Q: The target is mannosyl-glycoprotein endo-beta-N-acetylglucosaminidase from Bacillota, possibly a single domain of it.

Target sequence: MNQYFYDLAKQAAAVANEGFGDIIKPEWIYCQWCHETGGFTSTLASEYYNLGGLTQVTPNDAPQPDGQYYYKQFASYEAYAEYFGKYLRYYEEDGLYAAASLEDYIAALKHGGYFGDTLANYLASVKGIYAANFASFDVQADSAER

Starting minibinder: MSPIETLREFARRAADLSDDDYFDLFEELIAELARDLTDDELFDLFASAAKEDEEFRRVRRAYRRLQERYRFRRARR

Here is the predicted structure of the unmutated complex.
């Protein structure tokens, strides 16, 4: 588990949860970002501070393999985390804030069109990342709080 | 006319369009708004509209569809 990006996910979760209570977990966001960036190694992460493959509707000069996509360029990882938290709020109508599990969270995002891959494939990836990075959290969560 | 009033007028004028015709007209609207608004200002505009008025439900969905249309799963490349 990368502590810097987990702490960043806590920031994004705090923003996402404003007005909703403690619903969206940093662990879920971290797994999602890890999946989207190939373990935080993507050029999009290092050059644009963009961990989610987020796009913008206005043109920009972002370097790109395909030349047509407008990936959003952020000033810092902290700016990205704030934006991402606000961006998650768009998925309220898809059941995001009714989520009780990682599975519910990812299913709500799929329902709202966040990702194009199948639910089964995306979920398998983020579950694998969760197991690899947060197994000790499951032990701690069971002993401290459910 | 303010951006929020522009969105309301669009929602009324486009109400009876098919989803494809609606989205095509919506893309033209966004291109025009983008001449005067940054991406962050557009984002905040649609987030505000979604919270205030259910008649903006279709407009909000069109905005997400536009964002998803340009989304690419770059994390794998």
């Amino acid at each position: 588990m990368n502590q810097y990006f987990y702490d960043l996910a806590k920031q994004a979760a705090a923003v996402a949860n404003e007005g909703f209570g403690d619903i969206i977990k940093p662990e879920w966001i971290y797994c999602q970002w890890c999946h989207e960036t190939g373990g935080f190694t993507s050029t999009l992460a290092s050059e644009y501070y963009n961990l989610g493959g987020l796009t913008q509707v206005t043109p920009n000069d972002a370097p790109q393999p395909d030349g047509q996509y407008y990936y959003k360029q952020f000033a810092s990882y902290e700016a990205y985390a704030e934006y991402f938290g606000k961006y998650l709020r768009y998925y309220e109508e898809d059941g995001l804030y009714a989520a009780a599990s990682l599975e519910d969270y990812i299913a709500a995002l799929k329902h709202g069109g966040y990702f194009g891959d199948t639910l089964a494939n995306y979920l398998a990836s983020v579950k694998g990342i969760y197991a690899a990075n947060f197994a000790s959290f499951d032990v701690q969560a069971d002993s401290a709080e459910r | 006319m303010s951006p929020i009033e522009t969105l309301r007028e669009f929602a009324r004028r486009a109400a009876d369009l098919s989803d494809d015709d609606y989205f095509d007209l919506f893309e033209e609207l966004i291109a025009e708004l983008a001449r005067d608004l940054t991406d962050d200002e557009l984002f905040d505009l649609f987030a505000s509209a979604a919270k205030e008025d259910e008649e903006f439900r279709r407009v909000r969905r069109a905005y997400r569809r536009l964002q998803e249309r340009y989304r690419f799963r770059r994390a794998r490349r």

A: The structures and effects described here come from prediction, not measurement, and real binding may differ.

Q: The first round mutates the binder's I to F at position 30 in helix 2, plus R to M at 57 and R to T at 74 in helix 4. The starting template has no reliable placement on the target, so their contacts are unknown. Is this variant going to bind worse?

A: Yes, it is predicted to. It has no reliable placement either, so contacts can't explain the drop.

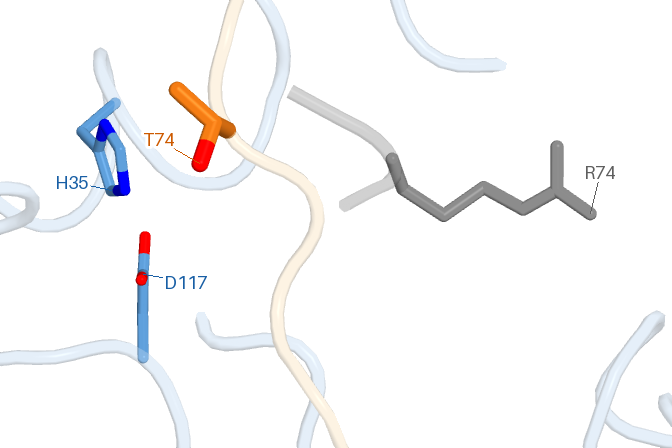
R to T at 74 near target H35 and D117, with the old binder overlaid on the new pose (old side chain gray, new orange, target residues blue). Here and below, any dashes link polar atoms that lie close in one sampled model; only those that persist from model to model count as bonds in the text.

Q: Would R to Y at position 73, in helix 4, hurt how the binder sticks?

A: Yes, it's predicted to hurt. An aromatic ring replaces a positive charge, but the docking stays uncertain and the cause is unclear.

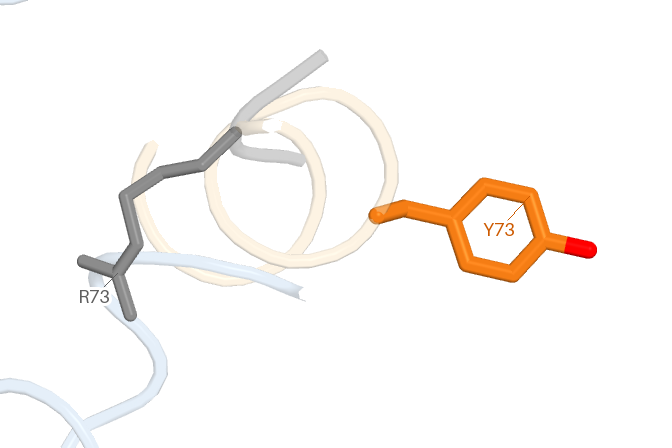
R to Y at 73, old binder overlaid on the new pose, with no target residue close enough to draw.

Q: Does binding survive R to M at 60 and R to I at 71 in helix 4, with R to K at 76 in the tail?

A: No, it is expected to weaken. The binder still finds no definite position.

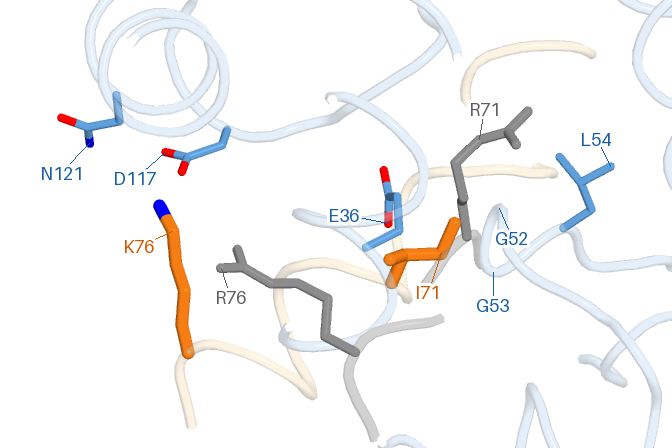
R to I at 71 and R to K at 76 with target E36, G52, G53, L54, D117 and N121, old binder overlaid on the new pose.

Q: Does F to A at 43 in helix 3, with Y to H at 70 and A to D at 75 in helix 4, give the target a stronger partner?

A: No, a weaker one in the prediction, again without a trustworthy interface to interpret.

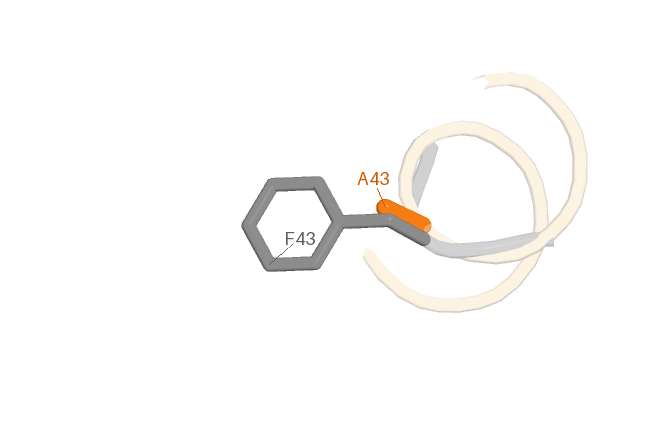
F to A at 43, old binder overlaid on the new pose, with no target residue in range.

Q: Helix 4 now takes R to Y at both 57 and 64, and R to A at 74. Will that bind worse?

A: Yes, worse as modelled, and still not convincingly docked. The template remains the starting design.

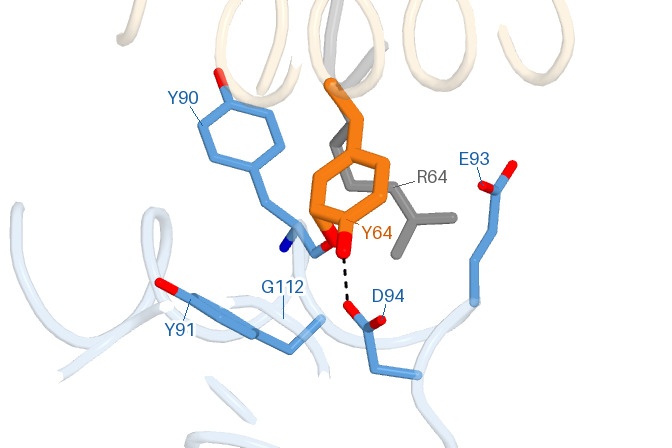
R to Y at 64 near target Y90, Y91, E93, D94 and G112, old binder overlaid on the new pose.

Q: Would A to L at position 47, in helix 3, hurt?

A: No, it should help greatly, and the binder now has a confident predicted pose. L47 lies against target K86, R89 and Y90, and its backbone hydrogen bonds to Y90. Leucine probably reaches the tyrosine ring and the nonpolar stems of lysine and arginine, which alanine is too short to cover. This becomes the template.

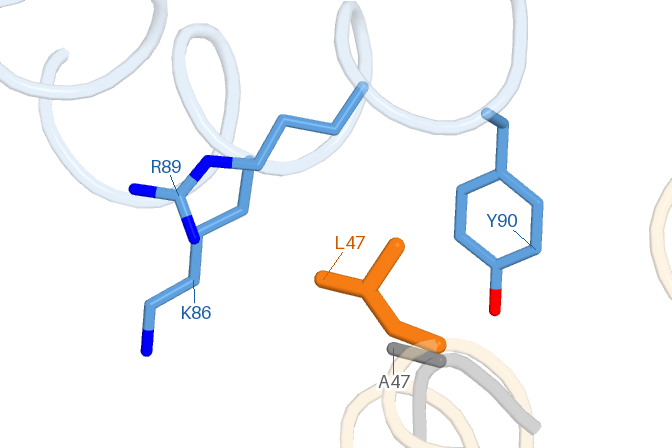
A to L at 47 with target K86, R89 and Y90.

Q: Does binding survive L to N at position 47, where leucine touches target K86, R89 and Y90?

A: No, predicted binding weakens sharply. The backbone hydrogen bond to Y90 stays, but the packing goes. Elsewhere, binder Q67 meets target Y87, and binder R71 loses its bond to target G52. Asparagine is close to leucine in size but polar, which suggests this spot needs nonpolar bulk.

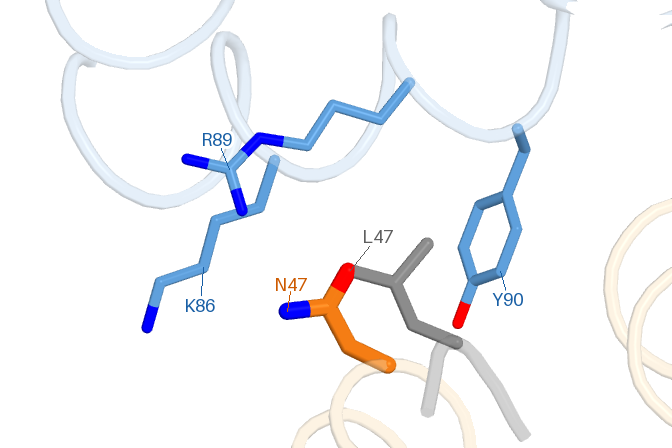
L to N at 47 with target K86, R89 and Y90.

Q: Next come Y to F at 63, R to L at 73 and R to E at 77. Y63 rests on target V57 and Y90, R73 hydrogen bonds to target Q68, and R77 has no lasting contact. Is this a stronger partner?

A: No, it is predicted to be far weaker, with no dependable pose. Losing the tyrosine hydroxyl or the positive charges could matter, but their effects can't be separated.

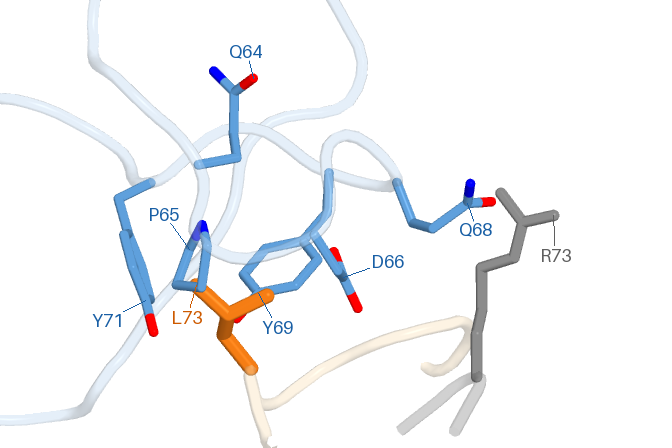
R to L at 73, overlaid on the template's pose, with target Q64, P65, D66, Q68, Y69 and Y71.

Q: Take F to Y at 43, Y to F at 63 and E to M at 68. F43 nestles among target Y83, K86, Y87 and Y90, Y63 touches target V57 and Y90, and E68 hydrogen bonds to target Y91 and touches G113. Will this bind worse?

A: Yes, far worse as computed, and the docking becomes uncertain. An added hydroxyl may crowd the site around position 43, and methionine can't replace glutamate's hydrogen bond, but no mutation is isolated.

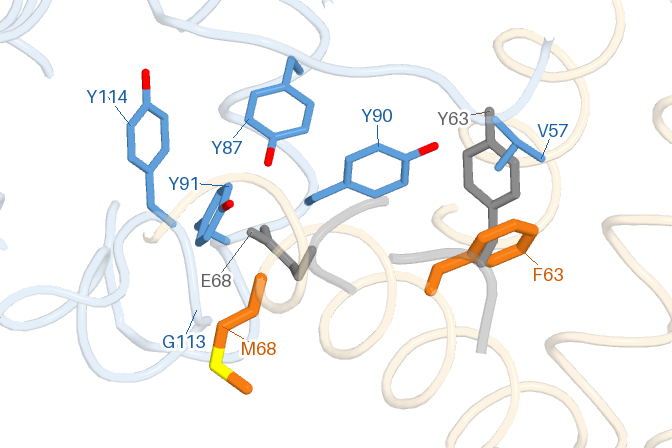
E to M at 68 and Y to F at 63 with target V57, Y87, Y90, Y91, G113 and Y114.

Q: Would F to M at 43, D to G at 44 and E to R at 68 hurt? F43 sits among the target's tyrosines, D44 forms a salt bridge with target K86, and E68 bonds to target Y91.

A: Yes, they're predicted to hurt badly, leaving no clear placement. The lost ring, a helix-loosening glycine and the reversed charge are all plausible causes.

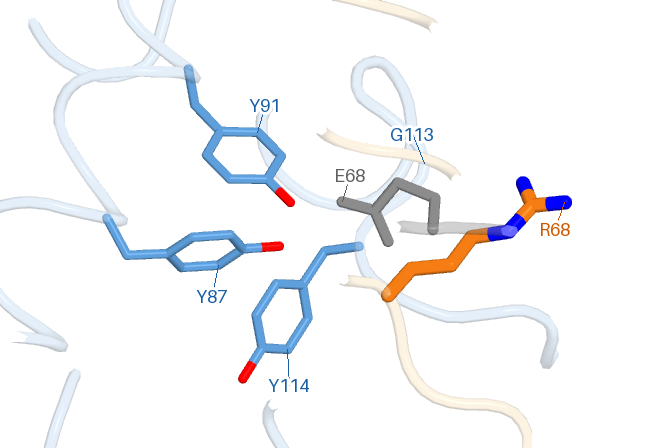
E to R at 68 with target Y87, Y91, G113 and Y114.

Q: Does binding survive D to S at 44, F to V at 46 and L to N at 66? D44 pairs with target K86, F46 grazes target Y90, and L66 leans on target V57.

A: No, the modelled binding falls steeply and the pose is unresolved. Besides removing a charge, these mutations strip nonpolar bulk that may also hold the binder's helices together.

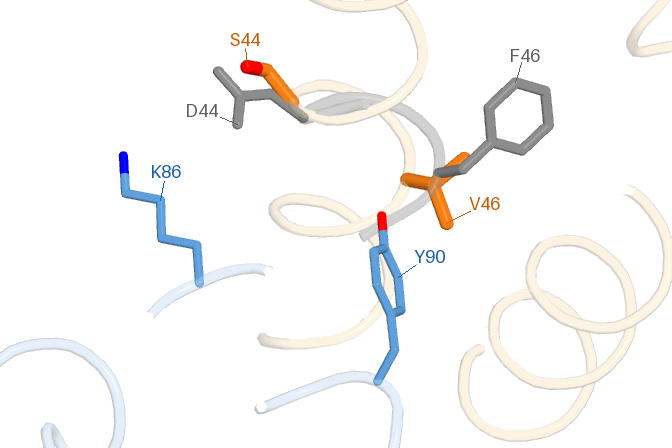
F to V at 46 and D to S at 44 with target K86 and Y90.

Q: In helix 3, D39 touches target Q56, hydrogen bonds to T58 and the backbone of V57 and T58, and forms a salt bridge with K72. Does D to R at position 39 make a stronger partner?

A: No, a far weaker one by prediction, with no convincing pose. A short carboxylate suits the backbone NH groups of that target loop. Arginine can't accept those bonds and probably repels K72.

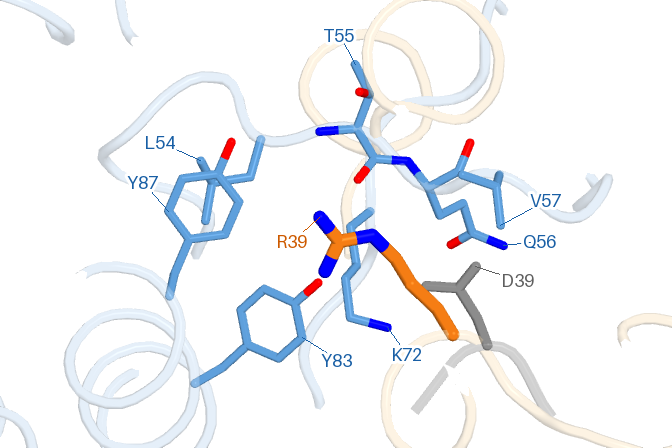
D to R at 39, overlaid on the template's pose, with target L54, T55, Q56, V57, K72, Y83 and Y87.

Q: Binder R71 hydrogen bonds to the backbone of target G52 and Y114, and lies along L54 and T55. Will R to K at position 71 bind worse?

A: No, it is expected to bind about equally, so the template stays. K71 only packs against Y114. Meanwhile binder A75 reaches target G116, and binder R73 loses its bond to target Q68. Arginine's hydrogen bonds here seem dispensable, at least when a long, positive side chain remains.

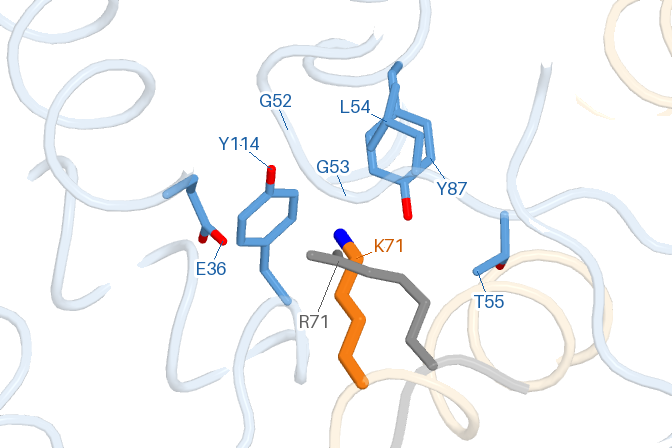
R to K at 71 with target E36, G52, G53, L54, T55, Y87 and Y114.

Q: Would D to N at position 40, which forms a salt bridge with target K72, hurt?

A: No, the prediction shows no real effect, and the template is unchanged. N40 hydrogen bonds to K72, while binder R71 lets go of target G52. A neutral acceptor may suffice because binder D39 already offers that lysine a charge.

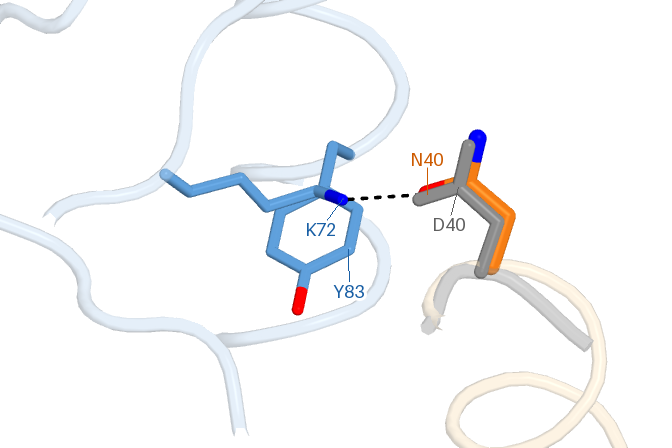
D to N at 40 with target K72 and Y83.

Q: Does binding survive D to S at position 44 alone, where aspartate pairs with target K86?

A: No, it is predicted to weaken. Serine makes no steady contact, so the salt bridge appears useful. The drop is smaller than when positions 46 and 66 change too, suggesting that at least one of those mutations adds harm.

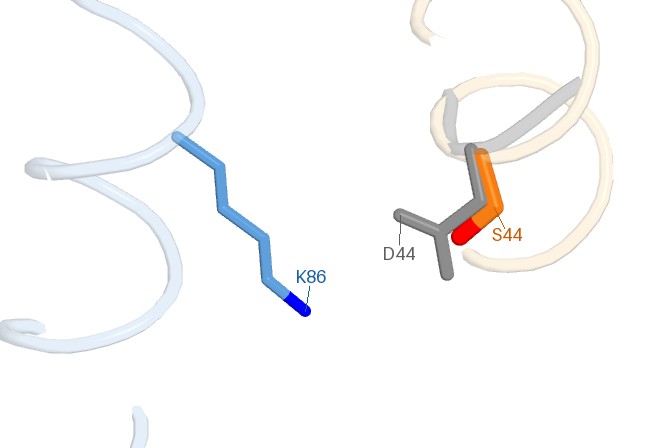
D to S at 44 with target K86.

Q: Consider L to F at 42, R to E at 61 and Y to H at 70. L42 brushes target V57 and T58, R61 just reaches target E93, and Y70 lies on target V57 and Y69. Is this a stronger partner?

A: No, a much weaker one as modelled, with no settled position. Glutamate could repel E93, phenylalanine could crowd its neighbours, and histidine may cover V57 poorly.

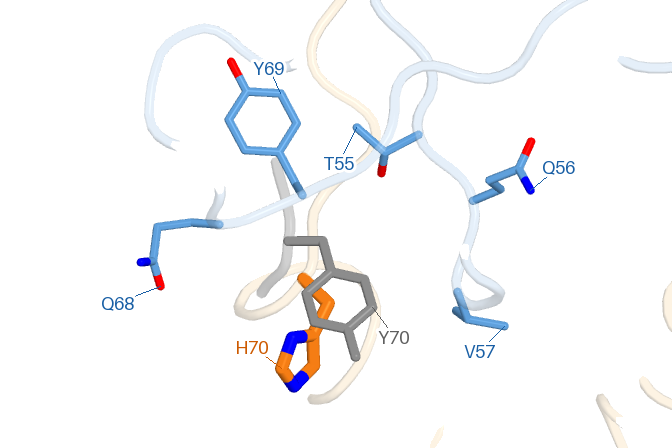
Y to H at 70, overlaid on the template's pose, with target T55, Q56, V57, Q68 and Y69.

Q: Now F to L at 43, K to H at 51 and R to Q at 60. F43 sits among the target's tyrosines, K51 pairs with target E92, and R60 touches target Y90 and bonds to the backbone of R89. Will this bind worse?

A: Yes, far worse by prediction, and it no longer docks with confidence. Every replacement of F43 so far fares poorly, hinting that phenylalanine fits best, though other mutations always accompany it.

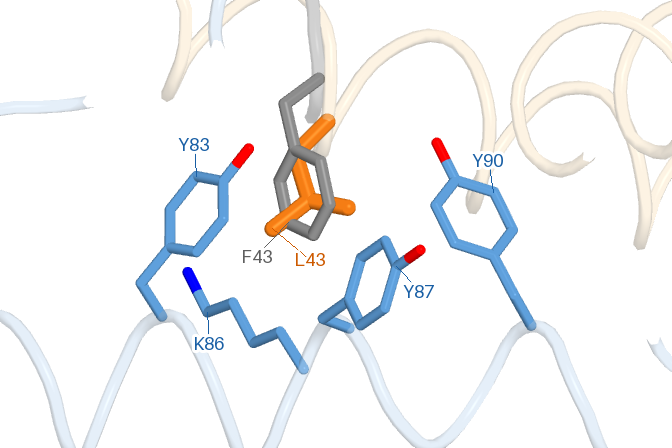
F to L at 43 with target Y83, K86, Y87 and Y90.

Q: Would K to E at 51, Y to I at 70 and R to A at 74 hurt? K51 pairs with target E92, Y70 lies on target V57 and Y69, and R74 has no regular partner.

A: No, they should help greatly, and this becomes the template. E51 forms a salt bridge with target R89, while target E92 now pairs with binder R60. I70 packs against target T55 and V57, and A74 touches target Y71 and bonds to it through the backbone. Binder F46 settles on target Y90 and binder R57 on target E93, though binder D39 stops packing on T58 and binder R73 loses its bond to Q68. Better charge pairing and smaller side chains may allow a closer fit, but no single mutation can be credited.

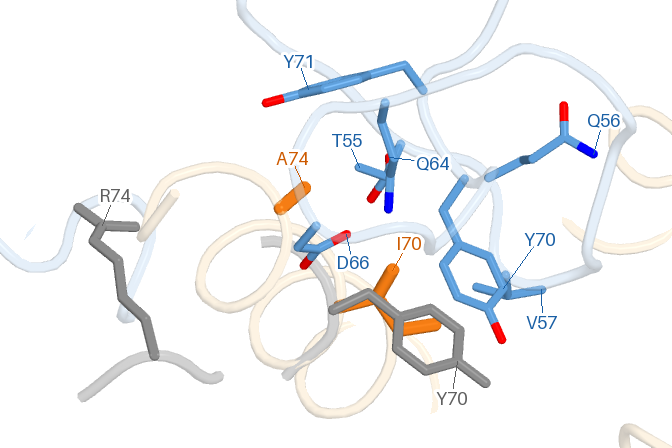
Y to I at 70 and R to A at 74 with target T55, Q56, V57, Q64, D66, Y70 and Y71.

Q: Which design is best overall?

A: This template, carrying L47, E51, I70 and A74. It has a confident modelled interface and is predicted to bind far better than the start.

Final sequence: MSPIETLREFARRAADLSDDDYFDLFEELIAELARDLTDDELFDLFLSAAEEDEEFRRVRRAYRRLQERIRFRAARR

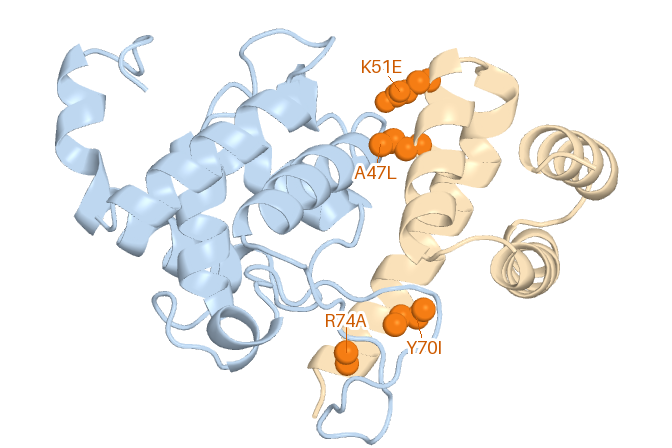
The final complex, with the target pale blue, the binder pale orange and side chains that differ from the start as orange spheres.

Q: What does this target want from a binder?

A: The predictions favor helices 3 and 4 laid across the target's Y83, Y87, Y90 and Y91 and its loop around V57. Single mutations give the firmest lessons: nonpolar leucine at binder position 47 against Y90, aspartate at 39 for the loop backbone and K72, and aspartate at 44 for K86. Position 40 tolerates asparagine, and 71 tolerates lysine.

Grouped mutations and modelled contacts more tentatively favor phenylalanine at 43 and glutamate at 68 among the tyrosines, Y63, L66 and I70 over target V57, and a small residue at 74. They also favor matching charges, with glutamate at 51 facing target R89 and arginines at 60, 61 and 64 facing target E92, E93 and D94.

The predictions argue against a tiny or polar side chain at 47, a positive charge at 39 and losing the acid at 44, and they suggest caution in replacing F43.